# Side-chain replacements in a minibinder against a bacterial thioredoxin domain-containing protein

The target was a bacterial thioredoxin domain-containing protein: MNAPYETAQPSRAELDALRGPTLVEFGTNWCGICKAAQPLIGEALAEAPTLRHLKVEDGSGRPLGRSFGVKLWPTLIFLRDGREIARLVRPDSAAAIRDQLAQLGGGAA

The starting minibinder was: GEYERDEREFRAHYSAAFRRRIHRLINEEVPGASPETRSMAKRIAVLGSDSPRQAEASIRVFLASVRAAQ

Folding the sequences together gives this model.
């Protein structure tokens, strides 16, 4: 249903340089909790179809997840202009994700 | 290094009996599995799972993908 986590990944410097809102999602295709979260993430993102959404495989020898201190899968990192403004670890509702998307897109101080 | 850190986290989160079960599973499904494969299985158990049952299910899927790539 949703796109798989990609083995190709941007560098941390590339993410830090992005402008506007970005969702970076860390996980693996073999993770049961990640699979269970996909319908919720998809539901929330249906209301933000133009959002930059990067699904990045985390794992041994993969530095991007480590640079964000990812400790559990899936972890959703909400970036604005390269800066992390929030994260959700193992989201269990589409509403929780939508709330963060609203903050990300709203530009609230 | 990194592999030792993964083993340490695995030991911290799972019983010795479960860890022996997973080591047996790896050896059976991917004989001669690389340190990277073993370490990834441990990370799946710790970062991607909330229970021994869920960890084992996810690791089986991972190991099947490793076999298919061989």
């Amino acid at each position: 249903m949703n796109a798989p986590y990609e083995t190709a990944q941007p560098s941390r410097a590339e993410l830090d340089a992005l402008r506007g809102p970005t969702l970076v999602e860390f996980g693996t295709n073999w993770c049961g909790i990640c699979k269970a979260a996909q319908p919720l993430i998809g539901e929330a993102l249906a209301e933000a179809p133009t959002l930059r959404h990067l699904k990045v495989e985390d794992g041994s020898g993969r530095p991007l997840g480590r640079s964000f201190g990812v400790k559990l899968w899936p972890t959703l990192i909400f970036l604005r202009d390269g800066r992390e403004i929030a994260r959700l670890v193992r989201p269990d509702s589409a509403a929780a994700i939508r709330d963060q998307l609203a903050q990300l897109g709203g530009g609230a101080a | 290094g990194e592999y030792e850190r993964d083993e340490r986290e695995f030991r911290a989160h799972y019983s010795a009996a479960f860890r022996r079960r997973i080591h047996r599973l790896i050896n059976e499904e991917v004989p001669g599995a690389s340190p990277e494969t073993r370490s990834m299985a441990k990370r799946i158990a710790v970062l991607g799972s909330d229970s021994p049952r869920q960890a084992e299910a996810s690791i089986r899927v991972f190991l099947a993908s490793v076999r298919a790539a061989q």

All structures and binding effects described here were computed rather than measured.

## Step 1: S58N

Binding to the target was examined for S58N, and the prediction was a loss relative to the running best, the starting design. The replacement swapped a small hydroxyl in binder helix 4 for a larger amide. Neither design had a reliable placement on the target, so contacts could not explain the loss. S58 stayed.

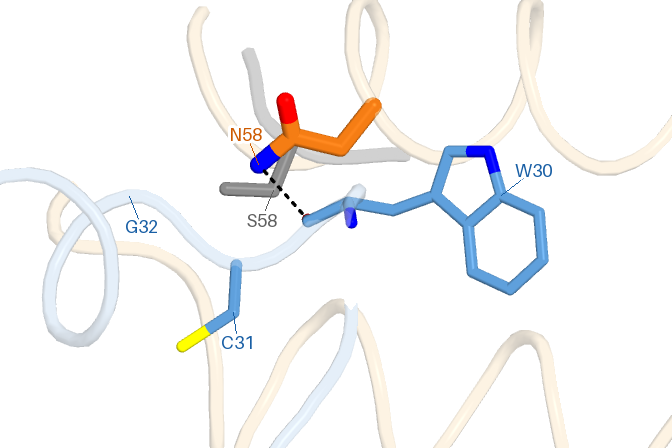
S58N with target W30, C31 and G32, showing the old side chain in gray, the new one in orange and target residues in blue. Throughout, dashed lines are the polar contacts of just the one model drawn; some don't hold up in repeat predictions, and the text doesn't count them.

## Step 2: S49R

Applied to the running best, S49R was predicted to disfavor binding. It put a long, positively charged side chain into a binder loop. The binding mode was uncertain both before and after, and serine was kept.

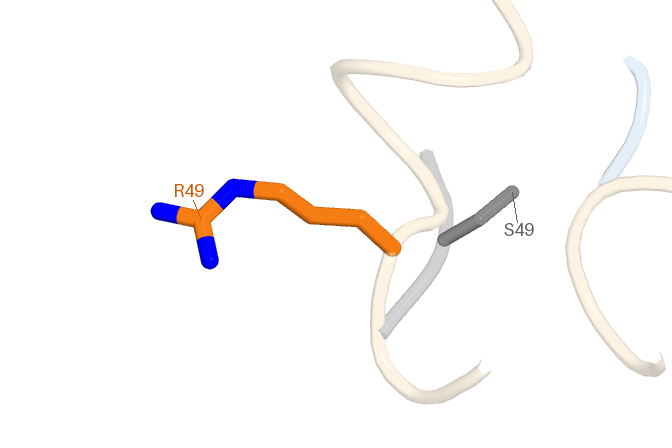
S49R, with the old binder laid onto the new pose and no target residue near enough to draw.

## Step 3: G48Y

Relative to the running best, G48Y weakened the modelled association with the target. Tyrosine added a bulky ring to the loop after binder helix 3, where glycine had allowed more backbone freedom. Either change could have mattered, but there were no dependable contacts to check. G48 remained.

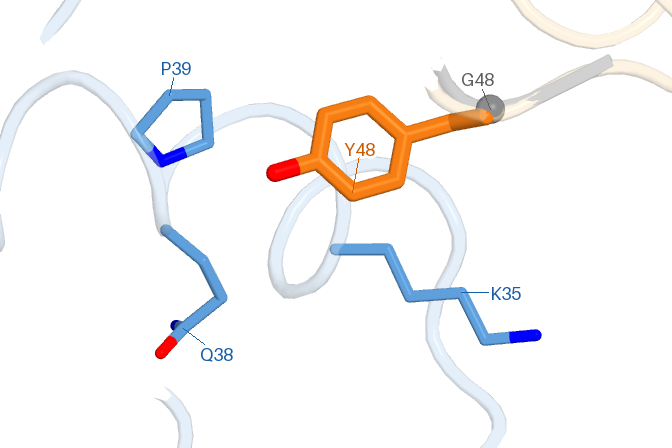
G48Y with target K35, Q38 and P39, the old binder overlaid on the new pose.

## Step 4: L47Y

For the L47Y variant, computed binding fell below that of the running best. A branched aliphatic side chain in binder helix 3 became an aromatic ring bearing a hydroxyl. Neither could be assigned target partners with confidence, and the replacement was dropped.

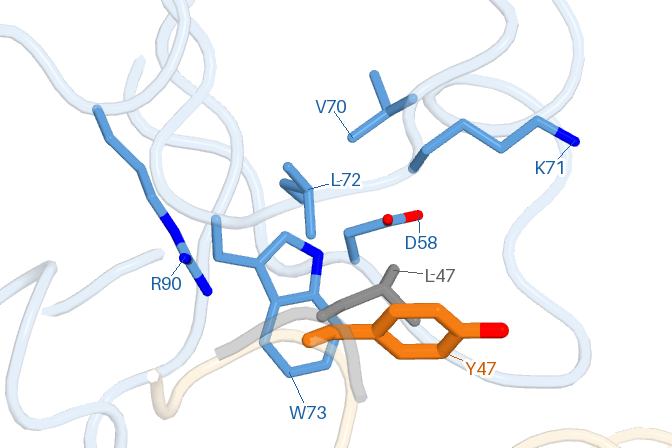
L47Y with target V70, K71, L72, W73 and R90.

## Step 5: S65I

Introduced into the running best, S65I disfavored predicted binding. Binder helix 4 gave up a hydroxyl capable of hydrogen bonding for a larger hydrocarbon group. The complex remained too uncertain to reveal a cause, and S65 was retained.

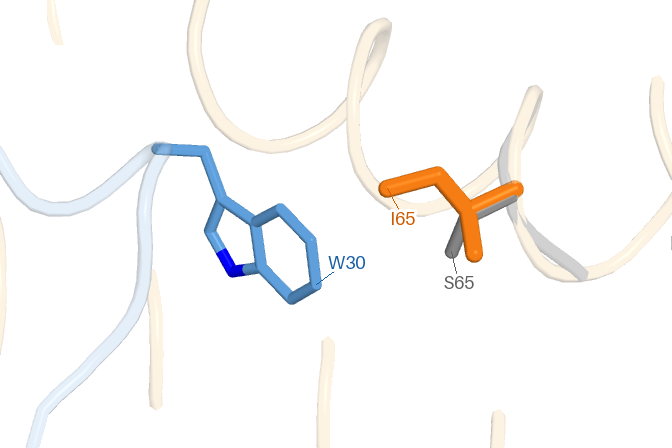
S65I with target W30, the old binder superposed on the new pose.

## Step 6: F62R

Compared with the running best, F62R was expected to weaken the association. It exchanged an aromatic ring in binder helix 4 for a flexible cation. Lost hydrophobic surface was a possible cause, though no trustworthy pose supported it. Phenylalanine stayed.

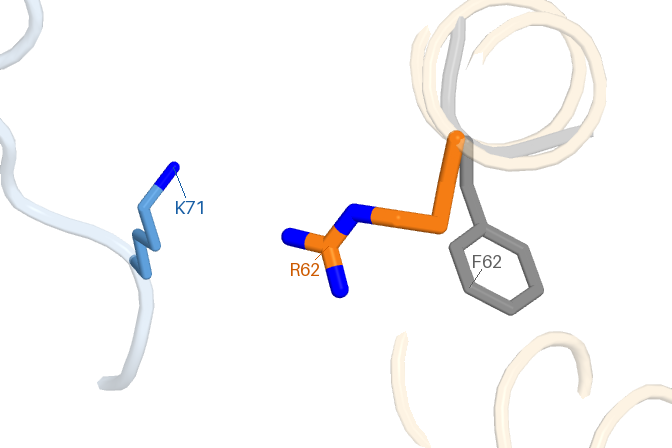
F62R with target K71, the old binder laid onto the new pose.

## Step 7: D50L

When binding was computed for D50L, the result was a loss against the running best. Leucine removed a negative charge from a binder loop while keeping a similar branched shape. Where either design sat on the target was unclear, and D50 was kept.

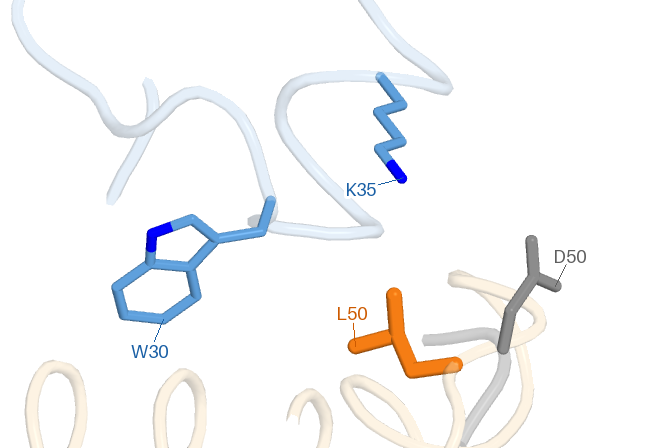
D50L with target W30 and K35, the old binder overlaid on the new pose.

## Step 8: S58V

Applied to the running best, S58V disfavored modelled binding. Valine lacked serine's hydroxyl and branched close to the backbone of binder helix 4. Polar asparagine had also fared worse, so lost polarity alone seemed an incomplete explanation. The pose stayed unresolved, and valine was discarded.

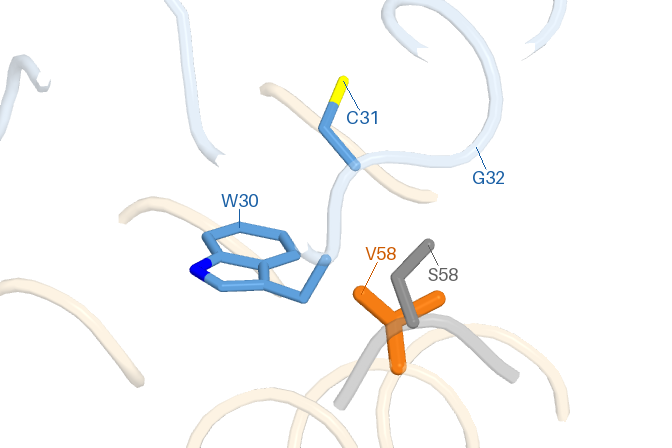
S58V with target W30, C31 and G32.

## Step 9: I44Y

Relative to the running best, I44Y weakened the predicted association. A compact hydrophobic residue in binder helix 3 became a longer, partly polar aromatic one. No reliable contacts accounted for the result, and I44 remained.

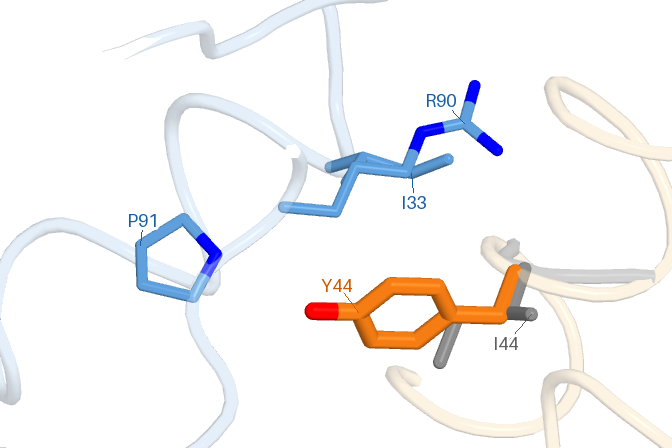
I44Y with target I33, R90 and P91, the old binder superposed on the new pose.

## Step 10: Q54F

The Q54F variant showed a computed loss of binding relative to the running best. A flexible amide in binder helix 4 gave way to a rigid, nonpolar ring. The added hydrophobic surface did not settle the binder into a clear position, and glutamine stayed.

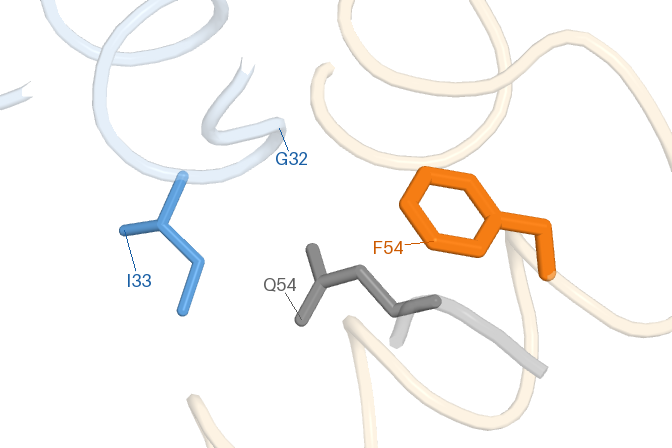
Q54F with target G32 and I33.

## Step 11: M40I

Made in the running best, M40I was predicted to disfavor binding. This position in binder helix 3 stayed hydrophobic but became shorter and less flexible. With both complexes uncertain, the reason remained open, and isoleucine was not carried forward.

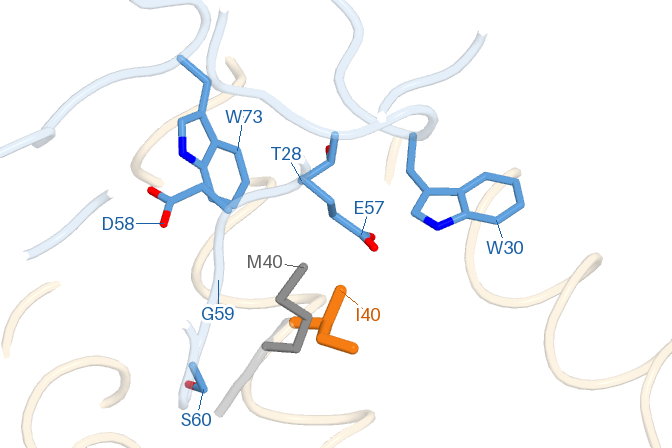
M40I with target T28, W30, E57, G59 and W73.

## Step 12: G48M

Against the running best, G48M weakened the computed association. Flexible methionine thus joined aromatic tyrosine in faring worse at this binder loop position. That suggested a need for glycine's small size or backbone freedom, although no firm pose showed it. Glycine was kept.

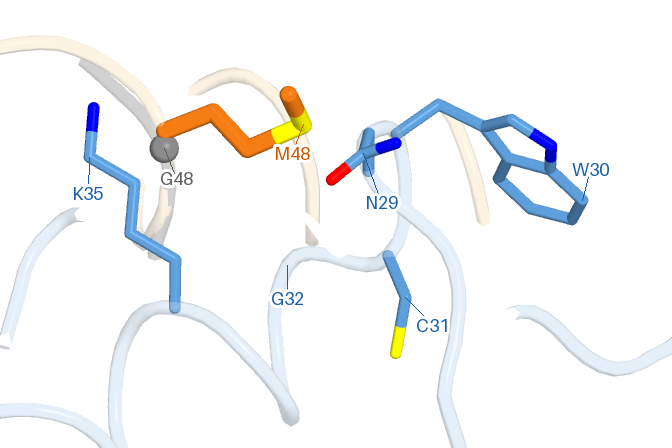
G48M with target N29, W30, C31, G32 and K35, the old binder laid onto the new pose.

## Step 13: S58I

Binding was examined for S58I, and the prediction was a loss relative to the running best. Asparagine, valine and isoleucine were all larger than serine, so limited room at this site in binder helix 4 was a plausible inference. The contacts were again undefined, and the starting design remained the running best.

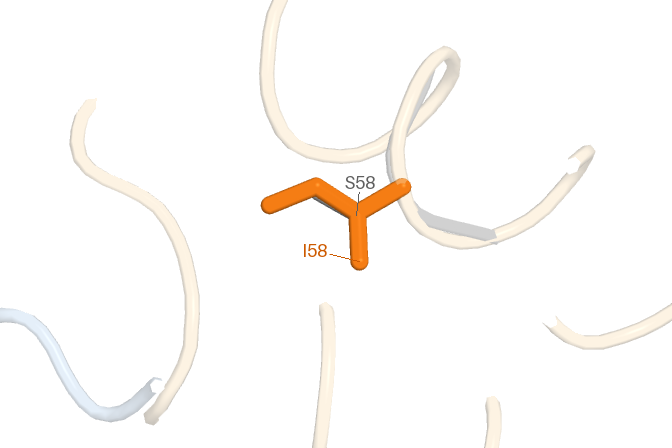
S58I, with the old binder overlaid on the new pose and no target residue within drawing distance.

## Step 14: L47M

Applied to the running best, L47M strongly favored predicted binding. With leucine at this position in helix 3, the binder had lacked a well-defined place on the target. Methionine now nestled against target V70, K71 and W73. Its backbone formed hydrogen bonds with the backbone of target W73 and with target R90.

Leucine had the same backbone groups to offer, so the benefit probably came from side-chain shape. An unbranched, flexible chain may have fitted where forked leucine and bulky tyrosine could not, letting the backbones come close enough to pair. L47M became the running best.

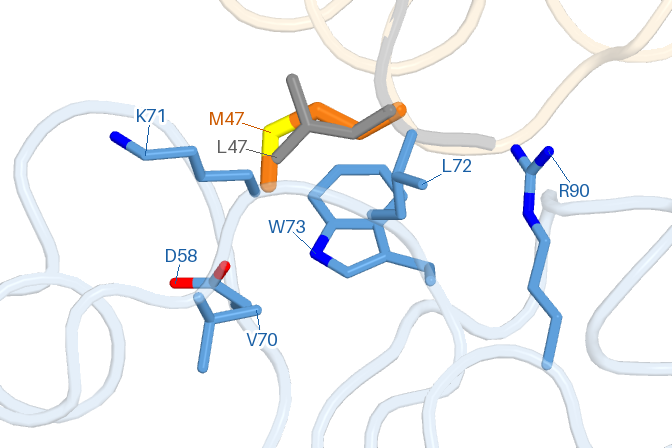
L47M with target V70, K71, L72, W73 and R90.

## Step 15: D50E

Relative to the running best, D50E left the modelled association essentially unaltered. In the binder loop, both aspartate and glutamate rested against target I33 and formed a salt bridge with target R90. The site apparently tolerated the extra length when the charge was preserved. With no clear gain, D50 stayed.

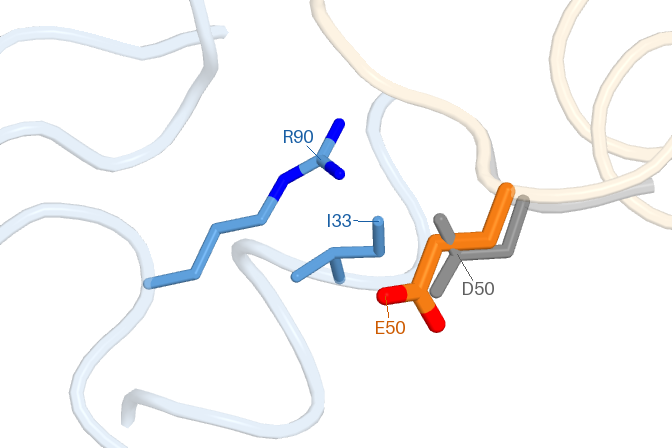
D50E with target I33 and R90.

## Step 16: G48W

For G48W, the computed result was a large loss of binding relative to the running best. The binder's loop glycine had only grazed target C31, G32, I33, W73 and R90. With tryptophan, the binder could no longer be placed reliably.

Together with the tyrosine and methionine results, this suggested that the loop passed too close to the target to accommodate a large side chain, or needed a conformation that favored glycine. The L47M design remained the running best.

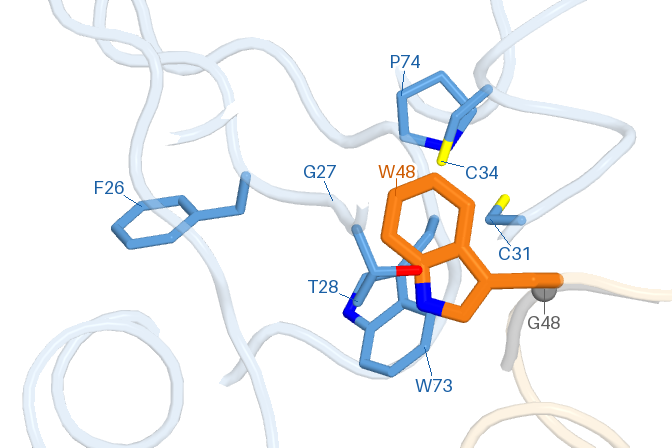
G48W with target T28, C31, C34, W73 and P74, the variant laid onto the earlier design's pose.

## Step 17: V61E

Added to the running best, V61E was predicted to favor binding by a wide margin. Valine in binder helix 4 had leaned against target W30. Glutamate kept that contact and added a salt bridge to target K35, plausibly because its methylene groups could cover the ring while its carboxylate reached the lysine.

Elsewhere, binder E2 lost its salt bridge with target R66, and binder I44 lost its packing against target W30. The new charge pair appeared to outweigh these losses, and L47M+V61E became the running best.

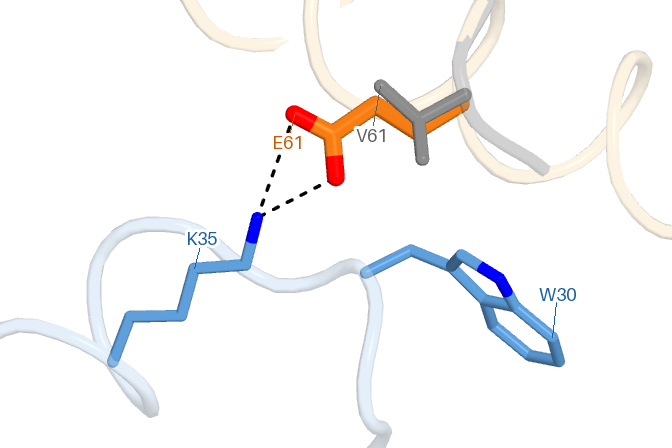
V61E with target W30 and K35.

## Step 18: M40R

Relative to the running best, M40R strengthened the predicted association. Methionine in binder helix 3 had lain against target T28, W30, G59 and W73. Arginine traded that packing for a salt bridge with target E57.

Other contacts shifted too. Binder E2 regained its salt bridge with target R66, binder I44 returned to target W30, and binder D6 gained a hydrogen bond to target S60. Binder R43 lost a hydrogen bond to the backbone of target G59, but also escaped the nearby positive charge of target R66.

The gain may have come from the new salt bridge, these adjustments, or both. Isoleucine, tried in the starting design, had offered neither methionine's reach nor arginine's charge. M40R+L47M+V61E became the running best.

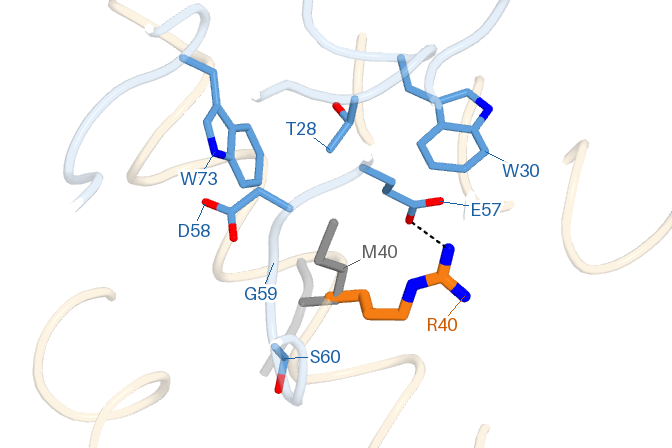
M40R with target T28, W30, E57, G59, S60 and W73.

## Step 19: R53E

Binding was examined for R53E, and the prediction was approximate parity with the running best. Neither residue at this position in binder helix 4 made a persistent contact with the target, which probably explained why even a charge reversal mattered so little. R53 was retained.

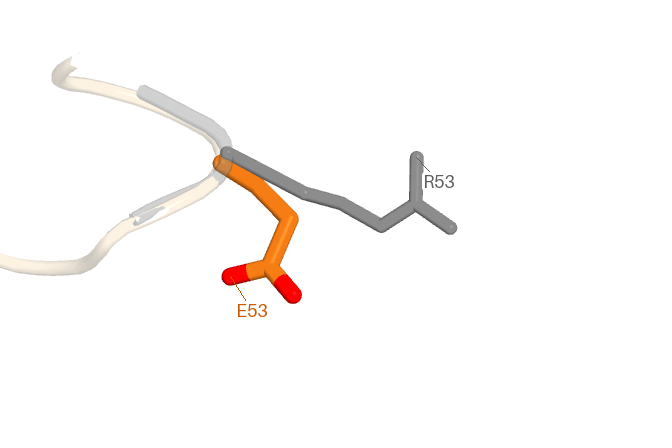
R53E, with no target residue close enough to be shown.

## What the predictions favored for this target

The best design overall was M40R+L47M+V61E, which had a confidently modelled interface and far better predicted binding than the start: GEYERDEREFRAHYSAAFRRRIHRLINEEVPGASPETRSRAKRIAVMGSDSPRQAEASIREFLASVRAAQ

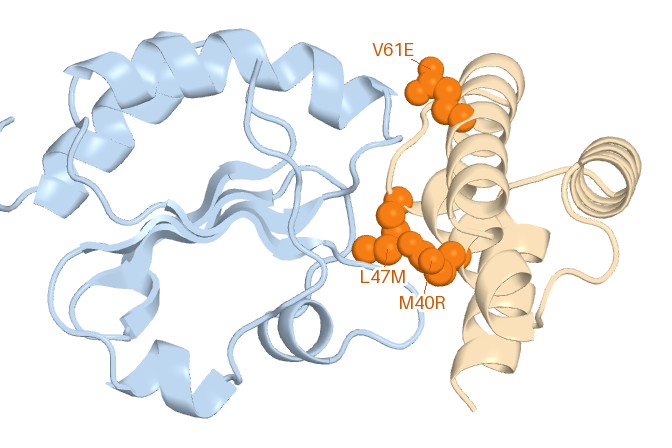
The whole final complex, with the target in pale blue, the binder in pale orange and the side chains that differ from the start as orange spheres.

The predictions favored a flexible, unbranched hydrophobic residue at binder position 47, where methionine met target V70, K71 and W73 and paired its backbone with that of target W73. Next to it, they favored glycine at binder position 48. Target W30 formed another hub, surrounded by binder I44, E61, F62 and S65. Small polar residues suited its edges: binder S65 hydrogen-bonded to target W30, and binder S58 to the backbone of target W30 and G32.

Around this core, the predictions favored complementary charges: binder E61 for target K35, binder R40 for target E57, and either acidic residue at binder position 50 for target R90. Binder Q54 covered target I33, while binder E2, D6 and R43 engaged the target's G59–G61 loop, with E2 also reaching target R66. Binder R5 sat near that same arginine, a possible repulsion that was never tested.

The predictions argued most consistently against bulk at binder positions 48 and 58. They also disfavored the binder replacements M40I, I44Y, L47Y, S49R, D50L, Q54F, F62R and S65I, although these were tried only while the pose was uncertain. Overall, they favored snug packing around the target's W30 and W73, small residues where the chains came close, and opposite charges within reach of its charged side chains.